The target, a DUF3168 domain-containing protein: MTLIVHPDVDQLAVDYFANALAAQGHAQHVGKKVPTKNRPDRFLRVFSNGGPDVSLIATRAQIVAQLYDIDGPRCAATANLVAGLGKAAVGYLFDGYPHVAEARKLGGPTDLDDPDVKTHVRYQVVLEWLIRAKH

The starting minibinder, 85 residues long: GRRYVIRALPQPADTPTVVYFLLADDPARVDADSQVASFNVSPDLEVTELGGYADSDEEEPALRAARSPEARERMREVVRERRRQ

In silico complex, binder last:
């Protein structure tokens, strides 16, 4: 019980949403960064903003999900789907362990332009996951 | 470098599998930032490119390699093996 190592929450989020979107028939690029040269028509940028420890083994993390799409109505629809998927993350096995113990939406979907990506509409969803370290 | 890793995400056999093509010197040191391209592999083993990055001189050859017929067959092999597990 001397060392608790928390999971890579960014990788967990990328893996979860990539899997979940593909399973819903909405497979698309999911990553931490906006693609720069081979930018697809639709993609999800997702990352963790971190958050406080709530126990020795648990952290409450904000998960920011940004849906990009050249098609505005499709982007909005996918953002609603991502909000639902984000709340359904409890029990997802990341490297064999269900790290997400609780999940809720903190905000969104919000139409939030990215001035550096003029070709795409962007919607943002913010979630909160209670992340439990494997012990 | 021209070294790359193909990583298939765990999925039930009857659903599409997402596959990442990552620029990495060491398979043990890959992460989300190493992604060069992502693909969808259908239950029928159809490979469709989802998106990619080429932010540096190293990533251009890796993305080109990811789009090759050889890489496409490698992705099918990796997905087949994972589905057997």
């Amino acid at each position: 019980m001397t060392l608790i190592v928390h999971p890579d929450v960014d990788q967990l989020a990328v893996d979860y949403f990539a899997n979940a979107l593909a399973a819903q028939g909405h497979a698309q690029h999911v990553g931490k960064k906006v693609p720069t040269k081979n930018r697809p028509d639709r993609f999800l940028r997702v990352f963790s903003n971190g958050g406080p420890d709530v126990s020795l083994i648990a952290t409450r993390a904000q998960i920011v999900a940004q849906l990009y799409d050249i098609d505005g109505p499709r982007c909005a629809a996918t953002a609603n789907l991502v909000a639902g998927l984000g709340k359904a993350a409890v029990g997802y096995l990341f490297d064999g362990y269900p790290h997400v113990a609780e999940a809720r939406k903190l905000g969104g979907p919000t139409d939030l332009d990215d001035p550096d990506v003029k070709t795409h509409v962007r919607y943002q969803v913010v979630l909160e996951w209670l992340i439990r370290a494997k012990h | 470098g021209r070294r790359y890793v193909i990583r298939a995400l765990p999925q039930p056999a009857d659903t599409p599998t997402v596959v990442y093509f990552l620029l990495a010197d060491d398979p043990a040191r890959v992460d989300a930032d190493s992604q060069v391209a992502s693909f969808n592999v259908s239950p029928d083993l159809e490979v469709t490119e989802l998106g990619g990055y080429a932010d540096s001189d190293e990533e251009e050859p890796a993305l080109r390699a990811a789009r090759s017929p050889e890489a496409r067959e490698r992705m099918r092999e990796v997905v087949r093996e994972r589905r057997r597990q």

The site spans a target helix, including Q11, D15 and N19, and the following loop from A27 to K37, which carries three lysines. All structures and changes in binding here are computed predictions, not measurements. Each round is compared with the working design, the best so far, and substitutions carry forward only where stated.

Q: Is binding preserved in the S38→L variant?

A: No, it is predicted to fall. Binder S38, on strand 3, hydrogen-bonds to target H29. Leucine has no hydroxyl and may crowd that spot, although the variant yields no reliable pose to check.

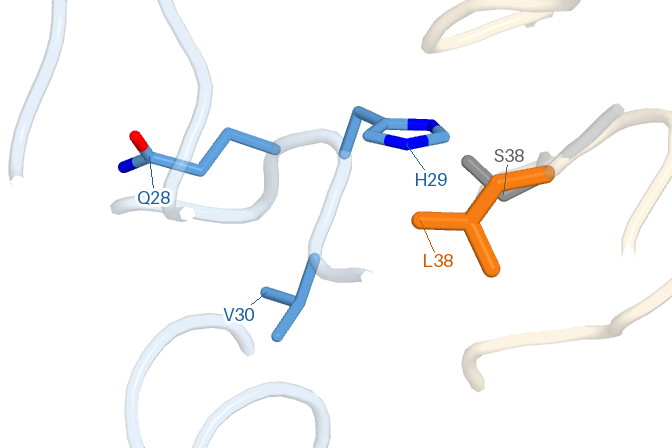
S38→L beside target Q28, H29 and V30, with the old side chain gray, the new one orange and target residues blue. Throughout, dashed lines are the polar contacts of just the one model drawn; some don't hold up in repeat predictions, and the text doesn't count them.

Q: What would you expect from D31→E, A32→T and D33→V together?

A: Expect weaker binding. In this binder loop, D31 grazes the target, the A32 backbone hydrogen-bonds to target Q11, and D33 forms a salt bridge with target K32. Losing that charge pair could matter, but the variant's placement is uncertain and no substitution can be singled out.

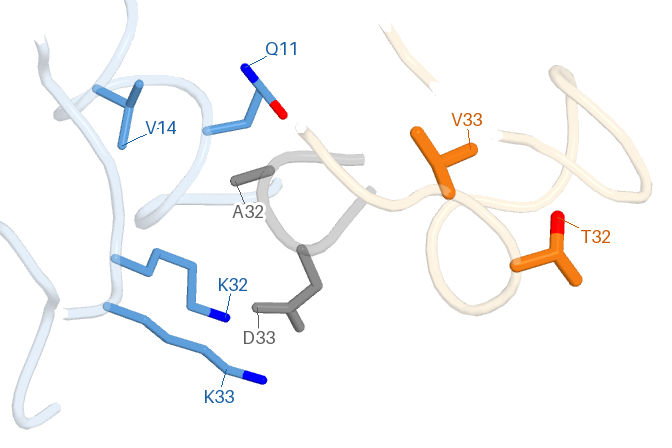
A32→T and D33→V, laid onto the earlier pose near target Q11 and K32.

Q: Which direction does affinity move with R64→N?

A: Predicted affinity stays about where it was. Neither residue, on binder helix 1, keeps a lasting target contact. Binder Y53 loses its contacts with target H29 and its hydrogen bond to the K33 backbone, apparently at little cost.

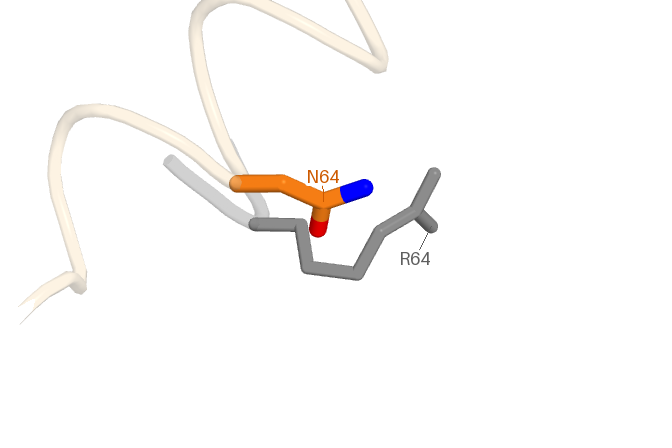
R64→N, with no target residue close enough to draw.

Q: Can I order L50→N, A54→E and R67→L together without losing binding?

A: No, predicted binding drops, and no dependable pose emerges. Binder L50, on strand 4, rests against target A27, Q28 and H29; loop residue A54 contacts target K37; helical R67 only brushes target N38. Lost leucine packing is a plausible cause, though any of the three could contribute.

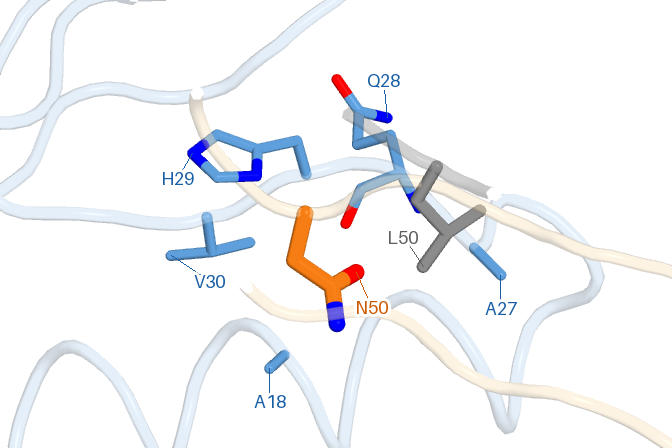
L50→N, laid onto the earlier pose near target A27, Q28 and H29.

Q: Would L9→H disrupt binding?

A: No, modelled binding looks undisturbed. This binder loop position trades packing against target D15 and N19 for packing against F94, while the binder's V18 backbone gains a hydrogen bond to N19. The changes may offset each other.

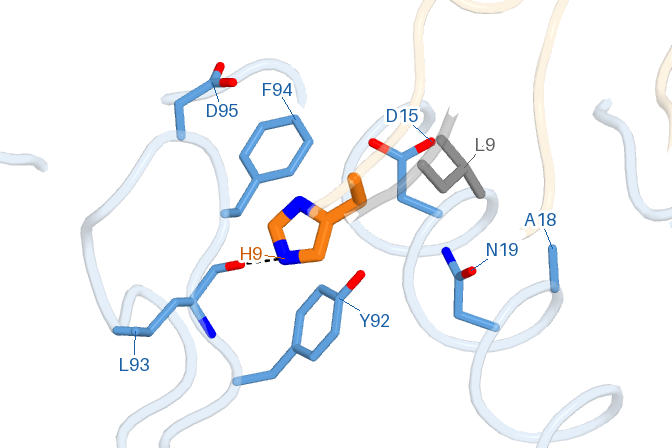
L9→H among target D15, N19 and F94.

Q: With D33→E, would the binder hold on more firmly?

A: No, it is predicted to hold about as firmly. Glutamate keeps the loop's packing and salt bridge with target K32, suggesting that either length of acid serves. Binder D55 also pairs with target K33, without evident benefit.

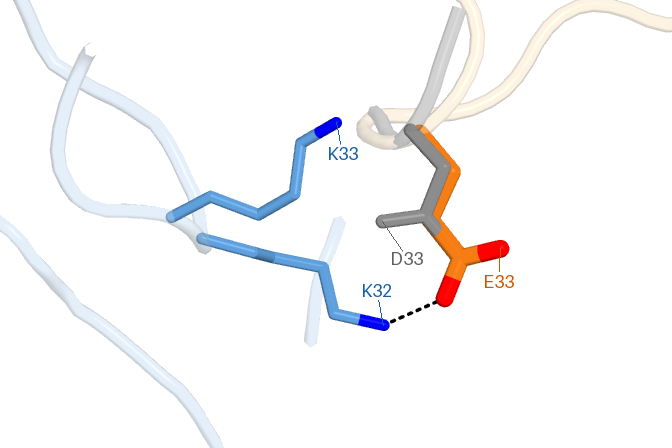
D33→E beside target K32 and K33.

Q: Is binding preserved with Q11→L, Y53→S and E60→A?

A: No, computed binding is reduced and the pose becomes uncertain. Binder loop residue Q11 hydrogen-bonds to target N19, Y53 in another loop lies against target H29, K33 and P35, and helical E60 skims target K37. Removing the broad aromatic ring may cost most, but its effect is not isolated.

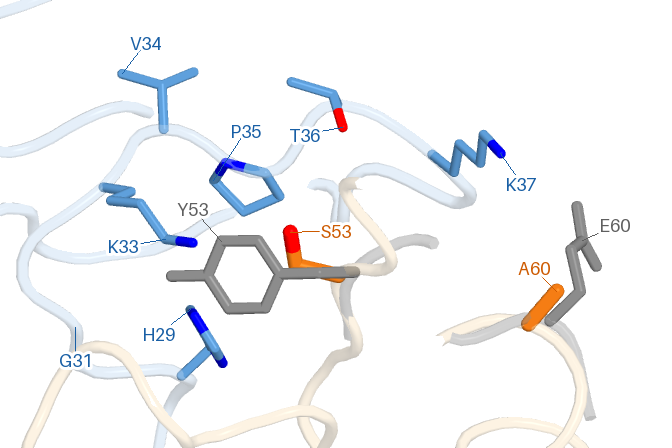
Y53→S and E60→A near target H29, K33, P35 and K37.

Q: What would you expect if A54→R were applied?

A: Expect roughly unchanged binding. This binder loop position gives up packing and a backbone hydrogen bond with target K37 and puts a positive charge near target K33. Binder Y53 also loses contacts, while the D55 backbone gains a bond to target T36. These mostly unfavorable changes do not explain the neutral result.

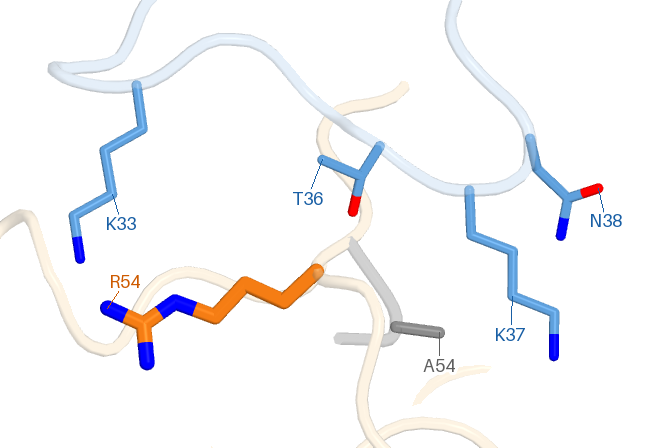
A54→R near target K33, T36 and K37.

Q: Which direction does affinity move with L50→H?

A: Downward, in the prediction. Binder L50 lays a nonpolar side chain across target A27, Q28 and H29, and histidine's flat, polar ring probably fits that surface less well, though the variant cannot be placed reliably. Since this substitution comes alone, it supports the idea that losing the leucine also hurts the earlier variant containing L50→N.

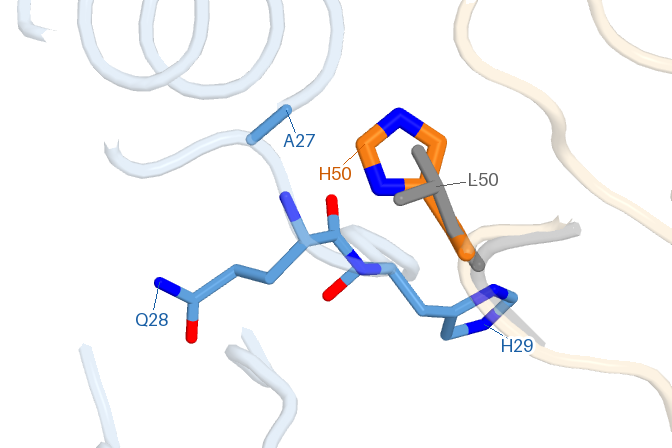
L50→H, laid onto the earlier pose beside target A27, Q28 and H29.

Q: Can I order Y20→H without worrying about losing binding?

A: Yes, predicted binding improves greatly, and this becomes the working design. On binder strand 2, tyrosine packs against target V14, whereas histidine only grazes V14, D15, A18 and V30. Binder R7 gains a salt bridge with target D95. The smaller ring may let the binder's sheet settle better against the target helix, though the contacts alone hardly explain so large a gain.

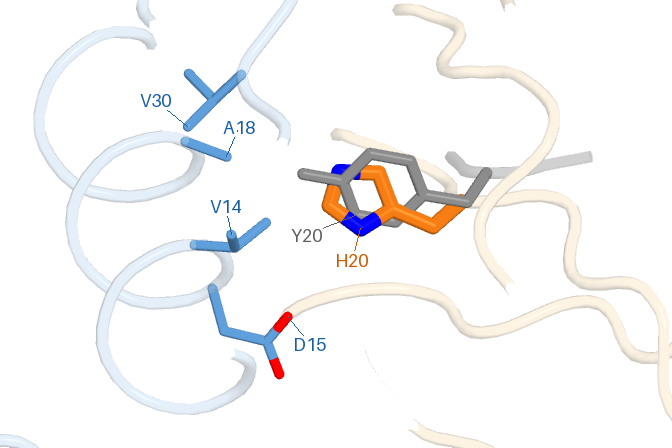
Y20→H facing target V14, D15, A18 and V30.

Q: Would D55→S disrupt binding?

A: Yes, modelled binding is severely disrupted. Binder loop residue D55 hydrogen-bonds to target T36 through its side chain. Serine still touches T36 but bonds through its backbone instead, and new hydrogen bonds from binder Q11 and A54 do not compensate. The lost negative charge may matter, since target K33 and K37 lie along this stretch.

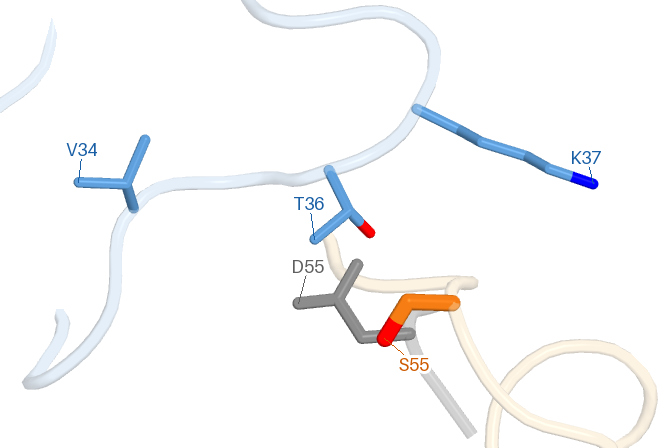
D55→S beside target V34, T36 and K37.

Q: With T15→L, would the binder hold onto the target more firmly?

A: Yes, it is predicted to hold more firmly, and L15 joins H20 in the working design. Threonine in this binder loop makes no lasting contact, while leucine just reaches target A23. Binder P16 and N40 gain packing against target A22 and A27, respectively. Binder Q11 shifts its hydrogen bond to the backbone of target N19, and binder R7 loses its bridge to target D95. A nonpolar side chain plausibly suits this alanine-rich patch.

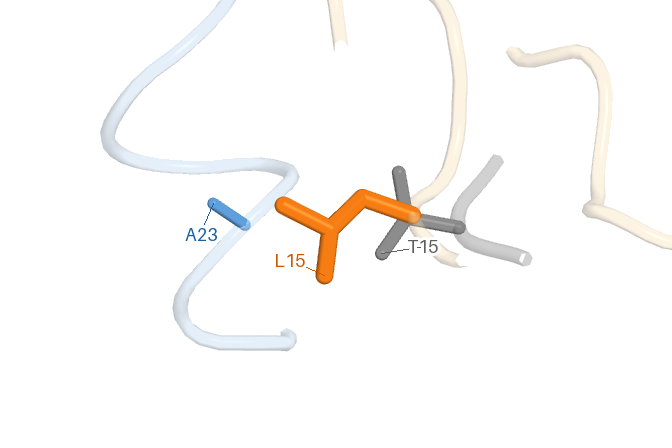
T15→L next to target A23.

Q: Is binding preserved in the D55→M variant?

A: No, computed binding falls steeply. Methionine still rests against target T36 but makes neither of aspartate's hydrogen bonds to it. Binder Y53 also loses its hydrogen bonds to target H29 and K33, and binder P16 its packing with target A22. Packing alone seems a poor replacement for the acid.

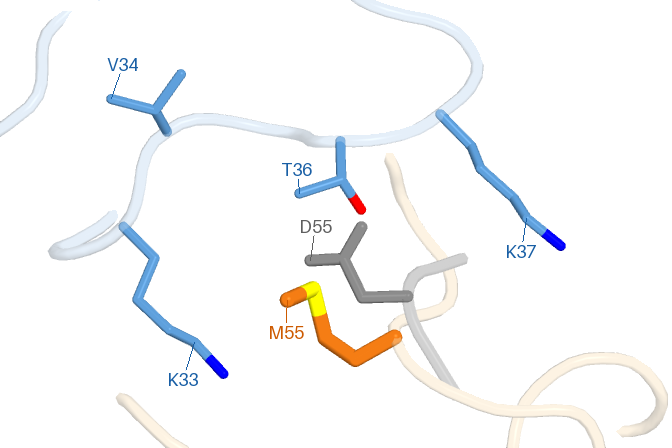
D55→M near target K33, T36 and K37.

Q: What would you expect if L9→T, D31→T and N40→V were applied together?

A: Expect stronger binding; all three enter the working design. Binder T9 exchanges leucine's packing for a hydrogen bond to target D15. T31 removes a negative charge from a binder loop close to target D8, and V40, on strand 3, meets target A27 as asparagine does, but with a nonpolar side chain. Binder R7 gains a hydrogen bond to target Q11 and recovers its bridge to D95, while binder P10, Q11 and A32 each lose a hydrogen bond. Each substitution is chemically sensible, but none can be credited alone.

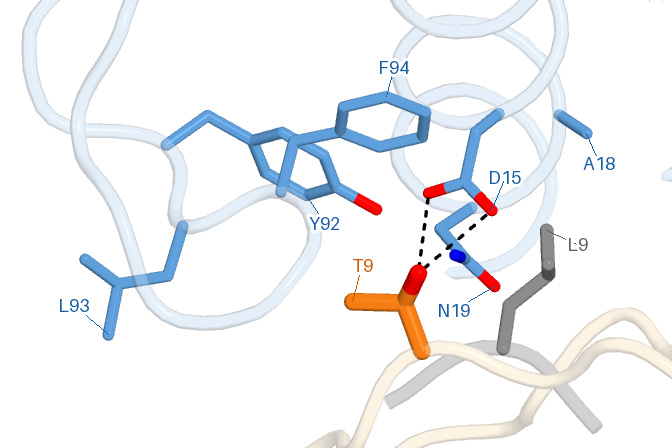
L9→T among target D15, N19 and F94.

Q: Which direction does affinity move with D55→Y?

A: Predicted affinity moves downward. Binder D55 hydrogen-bonds to target T36 and the backbone of K37, whereas tyrosine only leans on target K33. Small polar, flexible nonpolar and aromatic replacements all fare worse here, which suggests that the carboxylate itself is valuable.

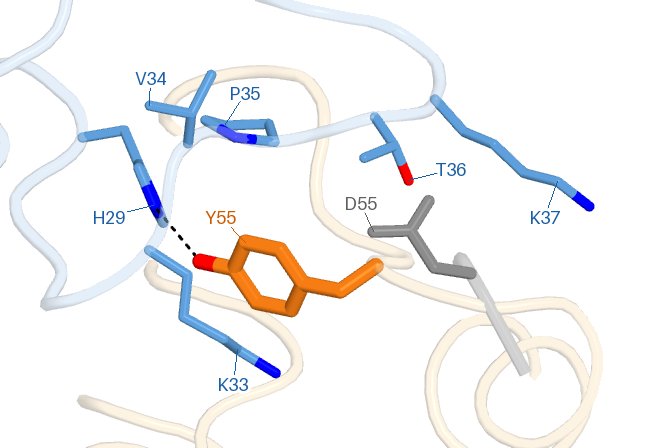
D55→Y near target K33, T36 and K37.

Q: Can I order R7→L without losing binding?

A: No, binding is predicted to drop. From binder strand 1, R7 hydrogen-bonds to target Q11, lies against F94 and forms a salt bridge with D95. Leucine merely packs against target Q11, and the binder's V30 backbone loses its bond to that residue. Arginine's reach and charge probably both count.

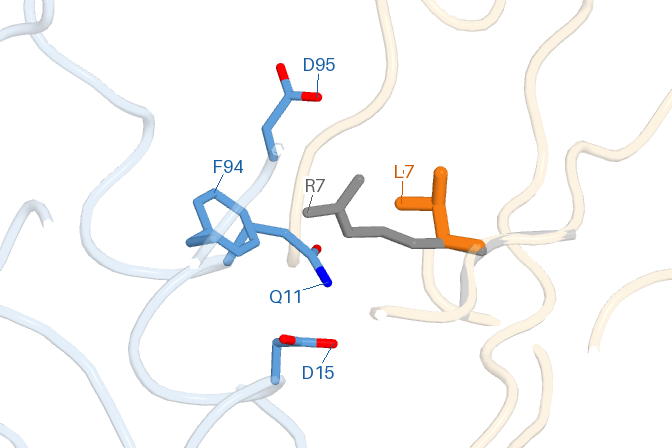
R7→L among target Q11, D15, F94 and D95.

The best design overall carries L9→T, T15→L, Y20→H, D31→T and N40→V, and is predicted to bind far better than the start: GRRYVIRATPQPADLPTVVHFLLADDPARVTADSQVASFVVSPDLEVTELGGYADSDEEEPALRAARSPEARERMREVVRERRRQ

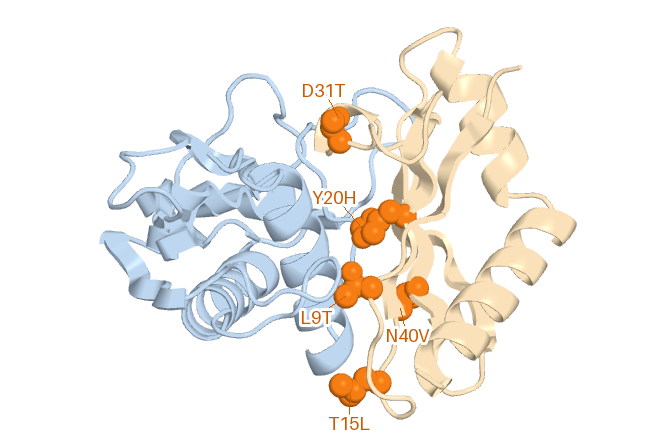
The final complex, with the target pale blue, the binder pale orange and the side chains that differ from the start as orange spheres.

Along the target helix, the predictions favor histidine over tyrosine at binder position 20, the largest improvement from one substitution. They also favor arginine at 7 to reach target Q11 and D95, and leucine at 15 beside target A23. Threonines at binder 9 and 31 with valine at 40 help as a group.

Along the target's lysine-rich loop, they favor acids: above all aspartate at binder 55, and either aspartate or glutamate at 33. Around target H29, they favor a small hydrogen-bonding serine at binder 38, a nonpolar leucine at 50 and, less certainly, tyrosine at 53. The changes to avoid are neutral replacements for binder D55, leucine in place of R7 or S38, and polar residues in place of L50.